The binder covers a largely helical patch, where nonpolar side chains lie among charged ones, on a stress responsive alpha-beta barrel domain protein from Sebaldella. Nothing here comes from a binding measurement: every structure and outcome is predicted.

Target sequence: MIVHIVFFKLKNYPVGIKELKENIAALKDKIKEIREFQVGEDFSREDRSYDLALYSAFDTKEDLESYAINKDHLEVINNYVKVYCDHTKVVDFEK

Starting design, a 63-residue minibinder: QKGYSFTIEDVQEAMILFLNGKTEEGYALLEEFQKAAKENGVSPSQRRLLAALEAFVKKYAAQ

In silico complex, binder last:
């Protein structure tokens, strides 16, 4: 099982965080390779905190690749992540 | 660094360029990836990603 974790830092919190969260969450129903998918907003609001996190899981590395280049996912990147986020950080690991 | 030429993020960027109508920039990246694959060889992952990009571009051009 492959785990893909993403932390999102917004350009101007909280501008766009609702749209970002909703559109990322909607991918679960659009991309068949997704086994687990959880999106959550940070509540701590410390200097070290990011603003939104994604936890996702896939059966294989190939399924993660398919997810990454899926058109619906690319549109979320293009229309929401690139628009509202300053940057992201990613960890991919096997469990 | 240039022992391996392109990553999944590079492929995503190329696809997004095409989605935004920036076709000249998109083709430049595609050609760069194809050249790198020919000169350096590719991992199985890079082969799949390049093939996916080529298929994506073919579909984009047909619209």
């Amino acid at each position: 099982m492959i785990v893909h974790i993403v932390f999102f830092k917004l350009k101007n919190y909280p501008v766009g965080i609702k749209e970002l969260k909703e559109n990322i969450a909607a991918l679960k129903d659009k991309i068949k390779e997704i086994r687990e998918f959880q999106v959550g907003e940070d509540f701590s609001r410390e200097d070290r905190s990011y603003d939104l996190a994604l936890y996702s899981a896939f059966d294989t590395k190939e399924d993660l690749e398919s997810y990454a280049i899926n058109k619906d996912h690319l549109e979320v990147i293009n229309n929401y992540v690139k628009v509202y986020c300053d940057h992201t950080k990613v960890v991919d690991f096997e469990k | 660094q240039k022992g391996y030429s392109f990553t999944i993020e590079d492929v995503q960027e190329a696809m997004i360029l095409f989605l935004n109508g920036k076709t000249e920039e998109g083709y430049a990246l595609l050609e760069e990836f194809q050249k790198a694959a020919k000169e350096n060889g590719v991992s199985p992952s890079q082969r799949r990603l390049l093939a996916a990009l080529e298929a994506f571009v073919k579909k984009y051009a047909a619209q």

The binder's first helix lies across the target's Ala68, Ile69, Leu74 and Ile77, while its third helix meets the target's Glu62, Glu65 and Ile69. Every swap is made in the binder, on the best design so far, called the template.

## Trial 1: positions 11 and 49

Does swapping valine 11 to isoleucine and leucine 49 to aspartate gain or lose affinity? It loses a great deal of predicted affinity. Position 11 only grazes the target's Ile69 either way. Leu49 rests against that isoleucine, whereas Asp49 puts a negative charge near the target's Glu65. Repulsion is a plausible cause, though neither swap is tested alone.

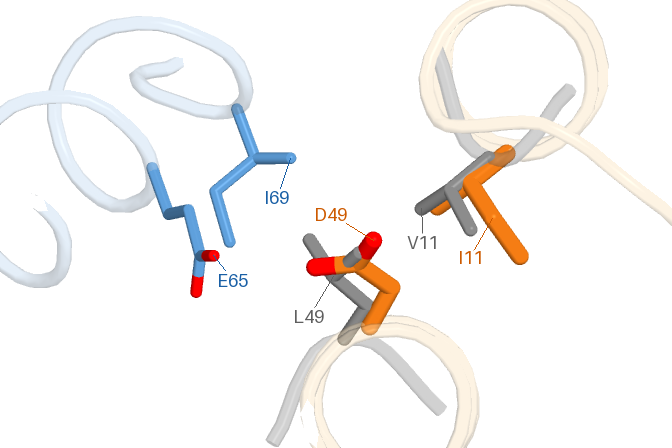
Leucine 49 to aspartate and valine 11 to isoleucine, with old side chains gray, new ones orange and the target's Glu65 and Ile69 blue. Only one of the repeated predictions is pictured each time, with dashes for its possible hydrogen bonds; a bond that most other predictions lack is treated as absent in the text.

## Trial 2: position 8

Would isoleucine 8 to histidine strengthen the binder's grip? No, the modelled grip is far weaker. Both side chains lie against the target's Glu65 and Ala68, and the binder's Ile16 loses touch with the target's Asn78. So small a contact change leaves the large drop unexplained.

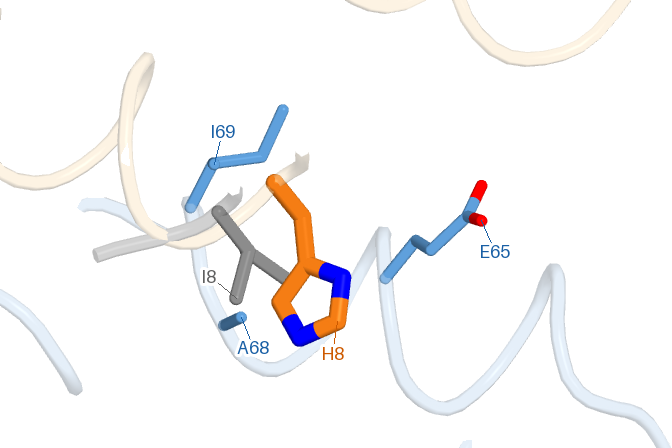
Isoleucine 8 to histidine, by the target's Glu65, Ala68 and Ile69.

## Trial 3: position 52

What does alanine 52 to serine do to binding? Predicted binding holds about steady, and the template stays. Both small side chains just brush the target's Ile69, so the added hydroxyl seems to matter little.

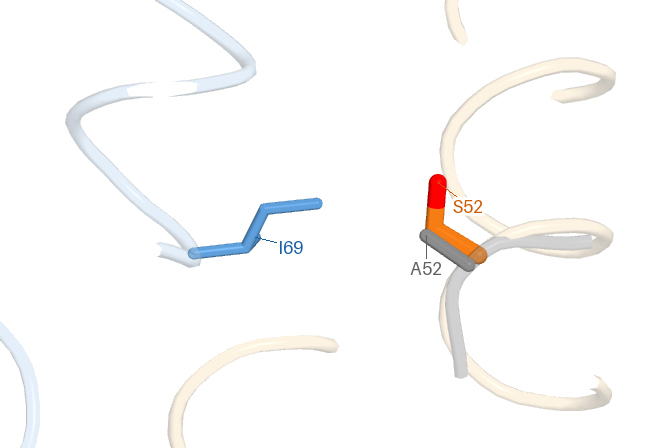
Alanine 52 to serine, by the target's Ile69.

## Trial 4: positions 12 and 48

Does affinity rise or fall with glutamine 12 to glutamate and arginine 48 to glutamine? Computed affinity falls sharply. In the template, Gln12 hydrogen-bonds to the backbone of the target's Ala68, and Arg48 forms salt bridges with the target's Glu62 and Glu65. The variant cannot be placed reliably on the target. Losing either the amide's hydrogen-bond donor or the positive charge could be responsible.

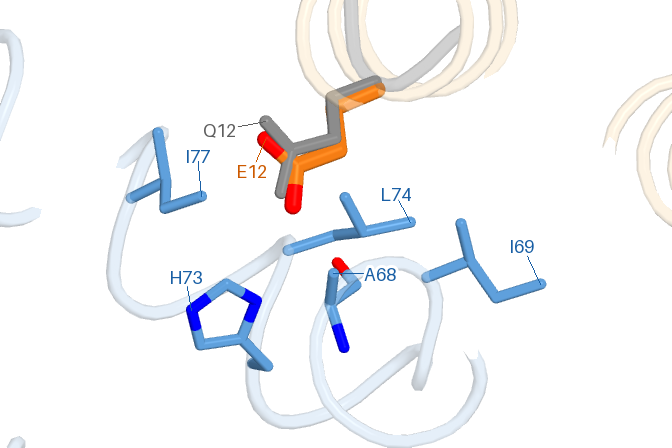
Glutamine 12 to glutamate, by the target's Ala68, Ile69, His73, Leu74 and Ile77.

## Trial 5: position 48

Would arginine 48 to alanine tighten the hold? No, it is predicted to loosen it greatly. Both salt bridges vanish, and Ala48 makes no lasting contact. This lone swap suggests that the target's acidic pair needs a long, positive partner.

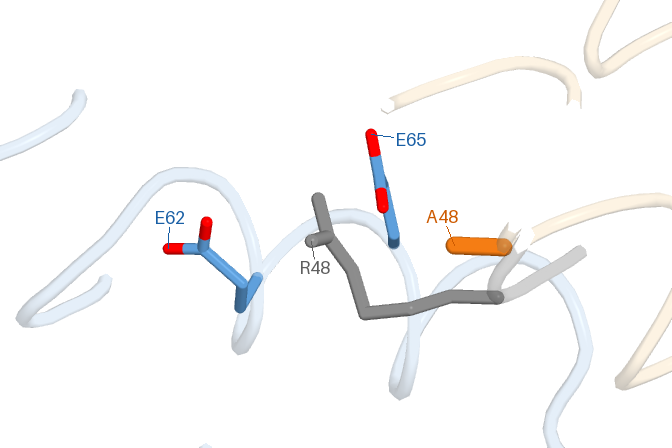
Arginine 48 to alanine, by the target's Glu62 and Glu65.

## Trial 6: positions 13 and 19

What do glutamate 13 to aspartate and leucine 19 to methionine do to binding? They strengthen predicted binding, and both enter the template. Glu13 has no stable partner, but the shorter Asp13 forms a salt bridge with the target's Lys82, which the binder's Ile16 stops touching. Flexible Met19 keeps leucine's contact with the target's Leu74 and also reaches Glu75. Either swap may supply the gain.

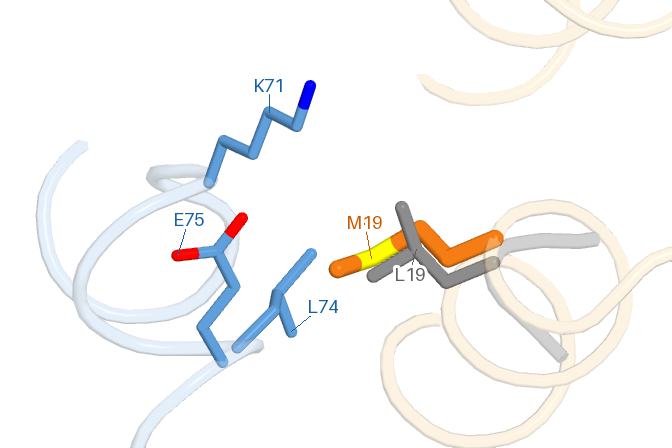
Leucine 19 to methionine, by the target's Lys71, Leu74 and Glu75.

## Trial 7: positions 12 and 60

Is affinity gained or lost with glutamine 12 to arginine and tyrosine 60 to glutamate? The model shows a loss. Arg12 lies against the target's Leu74 and Ile77 but gives up the backbone hydrogen bond, the likelier cost. Tyr60 only skims the target's Lys71, and Glu60 finds no partner.

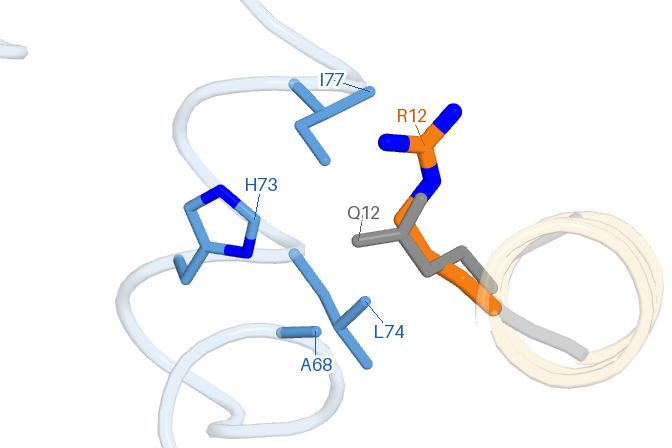
Glutamine 12 to arginine, by the target's Ala68, His73, Leu74 and Ile77.

## Trial 8: positions 8 and 45

Would isoleucine 8 to glycine with serine 45 to asparagine firm up the grip? No, the expected grip is much weaker. Asn45 keeps serine's hydrogen bond to the target's Glu65 and adds contact with Glu62, but Gly8 scarcely reaches the surface isoleucine covers. Other contacts shift, and the binder's Asp13 loses its salt bridge. Glycine may also destabilize the helix, though the two swaps cannot be separated.

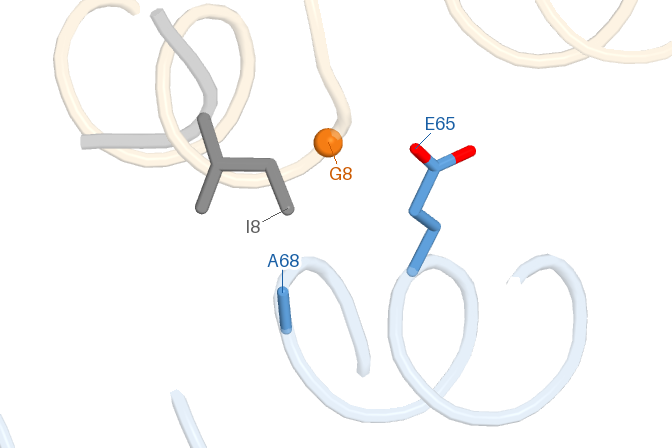
Isoleucine 8 to glycine, by the target's Glu65 and Ala68.

## Trial 9: position 56

How does phenylalanine 56 to arginine affect binding? It strengthens modelled binding, and Arg56 joins the template. Phe56 makes no consistent contact, whereas arginine hydrogen-bonds to the backbone of the target's Ile69. Its long reach and hydrogen-bond donors probably account for the gain.

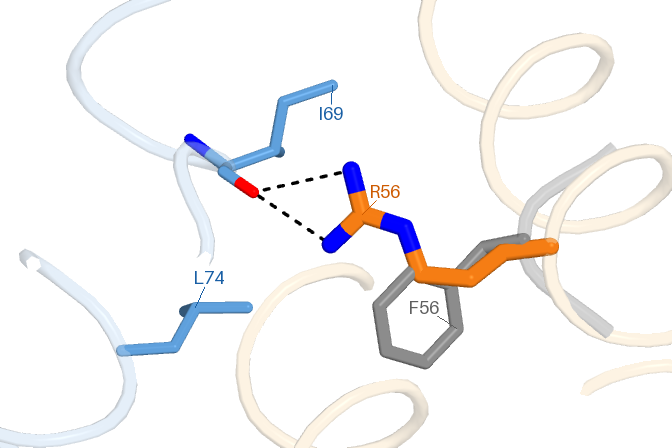
Phenylalanine 56 to arginine, by the target's Ile69 and Leu74.

## Trial 10: positions 48 and 56

Does swapping arginine 48 to histidine and arginine 56 to asparagine raise or lower affinity? It lowers predicted affinity steeply. His48 offers a hydrogen bond to the target's Glu65 in place of the salt bridges, and Asn56 loses the backbone bond. Both replacements are shorter and largely uncharged, and both may contribute.

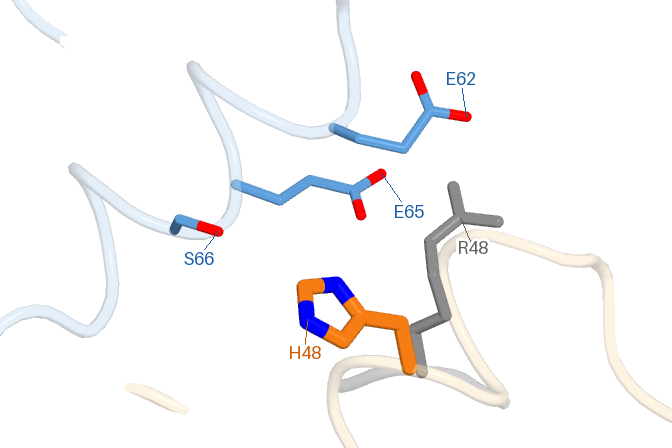
Arginine 48 to histidine, by the target's Glu62, Glu65 and Ser66.

## Trial 11: position 56

Would arginine 56 to glutamate improve the hold? No, the computed hold weakens. Glu56 makes no lasting contact. A carboxylate cannot donate a hydrogen bond, which likely explains the lost link to the backbone of the target's Ile69.

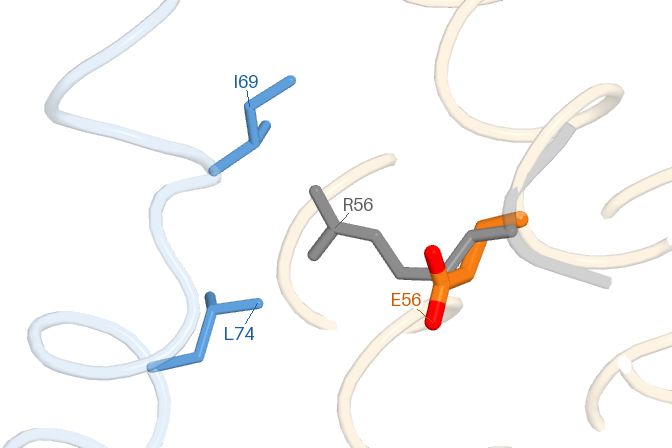
Arginine 56 to glutamate, by the target's Ile69 and Leu74.

## Trial 12: position 12

What does glutamine 12 to phenylalanine do to binding? It greatly weakens predicted binding. The ring covers the target's Ala68, His73, Leu74 and Ile77 but cannot make glutamine's backbone hydrogen bond. The binder's Asn20 also loses its bond to the target's Asn78. Broader packing apparently cannot replace these polar links.

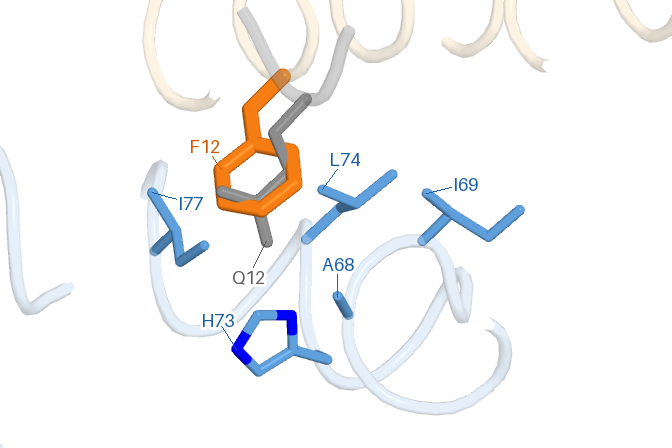
Glutamine 12 to phenylalanine, by the target's Ala68, Ile69, His73, Leu74 and Ile77.

## Trial 13: positions 12 and 52

Does the binder gain or lose affinity with glutamine 12 to serine and alanine 52 to threonine? It is predicted to lose heavily. Thr52 sits more closely against the target's Ile69 than alanine does, but Ser12 seems too short for the backbone bond and only skims the surface. That fits the other losses at position 12, without clearing threonine.

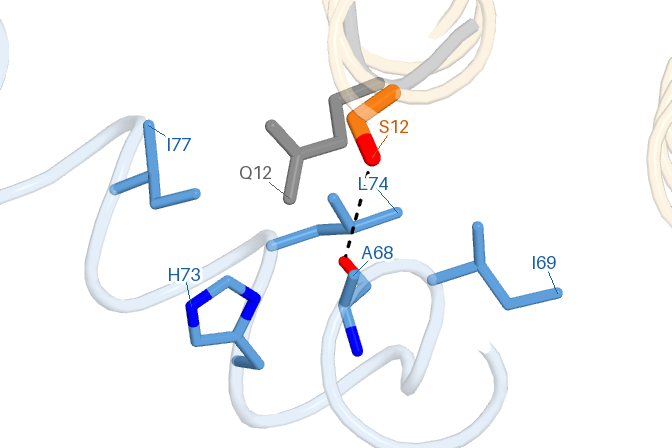
Glutamine 12 to serine, by the target's Ala68, Ile69, His73, Leu74 and Ile77.

## Trial 14: positions 8 and 59

Would isoleucine 8 to arginine with lysine 59 to glutamate strengthen the grip? Yes, modelled binding strengthens, and both swaps pass into the template. Arg8 keeps isoleucine's contact with the target's Ala68, trades Glu65 for Leu64, and forms a salt bridge with Asp92 on a target strand. Lys59 has no steady partner, while Glu59 pairs with the target's Lys71, which the binder's Arg56 now also touches. Either new charge pair may help.

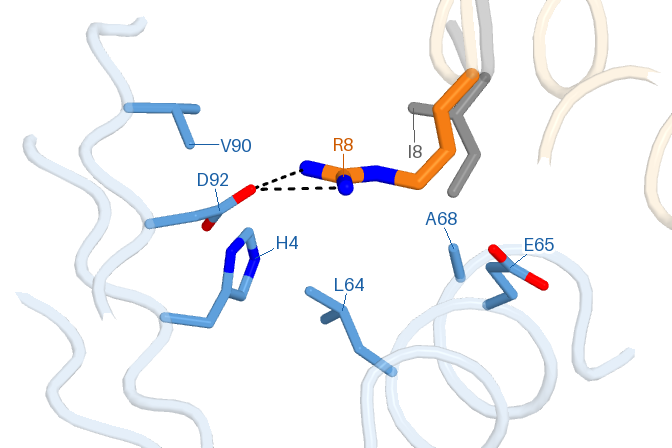
Isoleucine 8 to arginine, by the target's His4, Leu64, Glu65, Ala68, Val90 and Asp92.

## Trial 15: positions 56 and 59

What do arginine 56 to glutamine and glutamate 59 to glutamine do to binding? They weaken it in the prediction. Neither glutamine holds a contact, so the backbone bond to the target's Ile69 and the salt bridge to its Lys71 both go. Removing arginine's like charge beside that lysine apparently does not compensate.

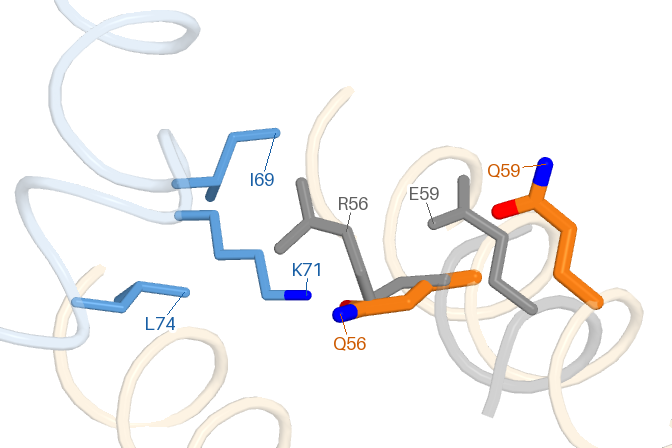
Arginine 56 to glutamine and glutamate 59 to glutamine, by the target's Ile69, Lys71 and Leu74.

## Trial 16: positions 8 and 16

Does affinity climb or drop with arginine 8 to alanine and isoleucine 16 to glutamine? Expected affinity drops a long way. Alanine cannot make arginine's salt bridge, and polar glutamine replaces an isoleucine seated against the target's Leu74, Ile77 and Asn78. The variant has no dependable binding pose, so its contacts cannot show which swap costs more.

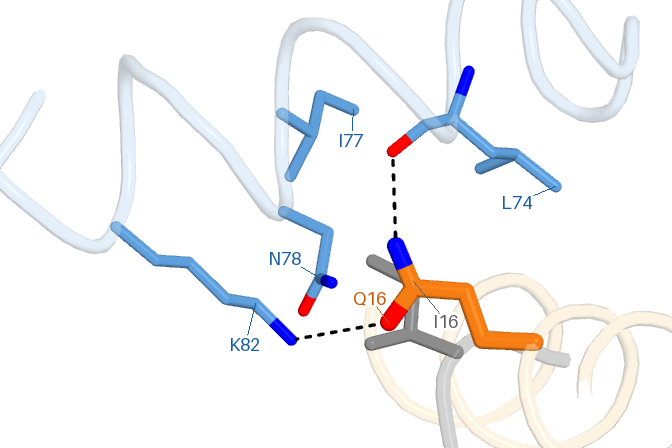
Isoleucine 16 to glutamine, by the target's Leu74, Ile77, Asn78 and Lys82.

## What this target wants

The best design comes from trial 14 and carries Arg8, Asp13, Met19, Arg56 and Glu59. It is predicted to bind far better than the start, with a confidently modelled interface.

Final design: QKGYSFTREDVQDAMILFMNGKTEEGYALLEEFQKAAKENGVSPSQRRLLAALEARVKEYAAQ

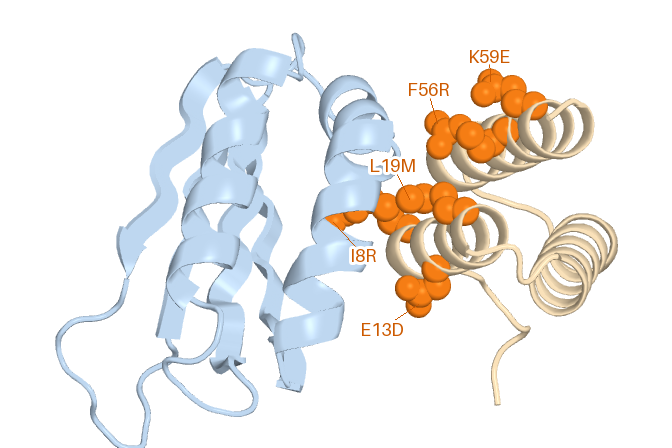
The final complex, with the target pale blue, the binder pale orange and side chains that differ from the start as orange spheres.

The predictions favor a nonpolar center ringed by matched polar partners. The binder's Met15, Ile16 and Met19 cover the target's Leu74 and its neighbors. Single swaps give the firmest support to three binder residues: Arg48, a long positive side chain for the target's Glu62 and Glu65, and Gln12 and Arg56, hydrogen-bond donors that reach the backbone of the target's Ala68 and Ile69.

At the rim, the predictions favor binder Arg8 facing target Asp92, binder Asp13 facing target Lys82, and binder Glu59 facing target Lys71, though each arrives with a second swap. The binder's Asn20 and Ser45 add hydrogen bonds, and position 52 tolerates serine.

The predictions argue against shortening or neutralizing the binder's Arg48, replacing its Gln12 even for more packing, and putting histidine at position 8 or glutamate at 56. On paired swaps alone, they also discourage a tiny side chain at 8, a polar one at 16 and an acid at 49.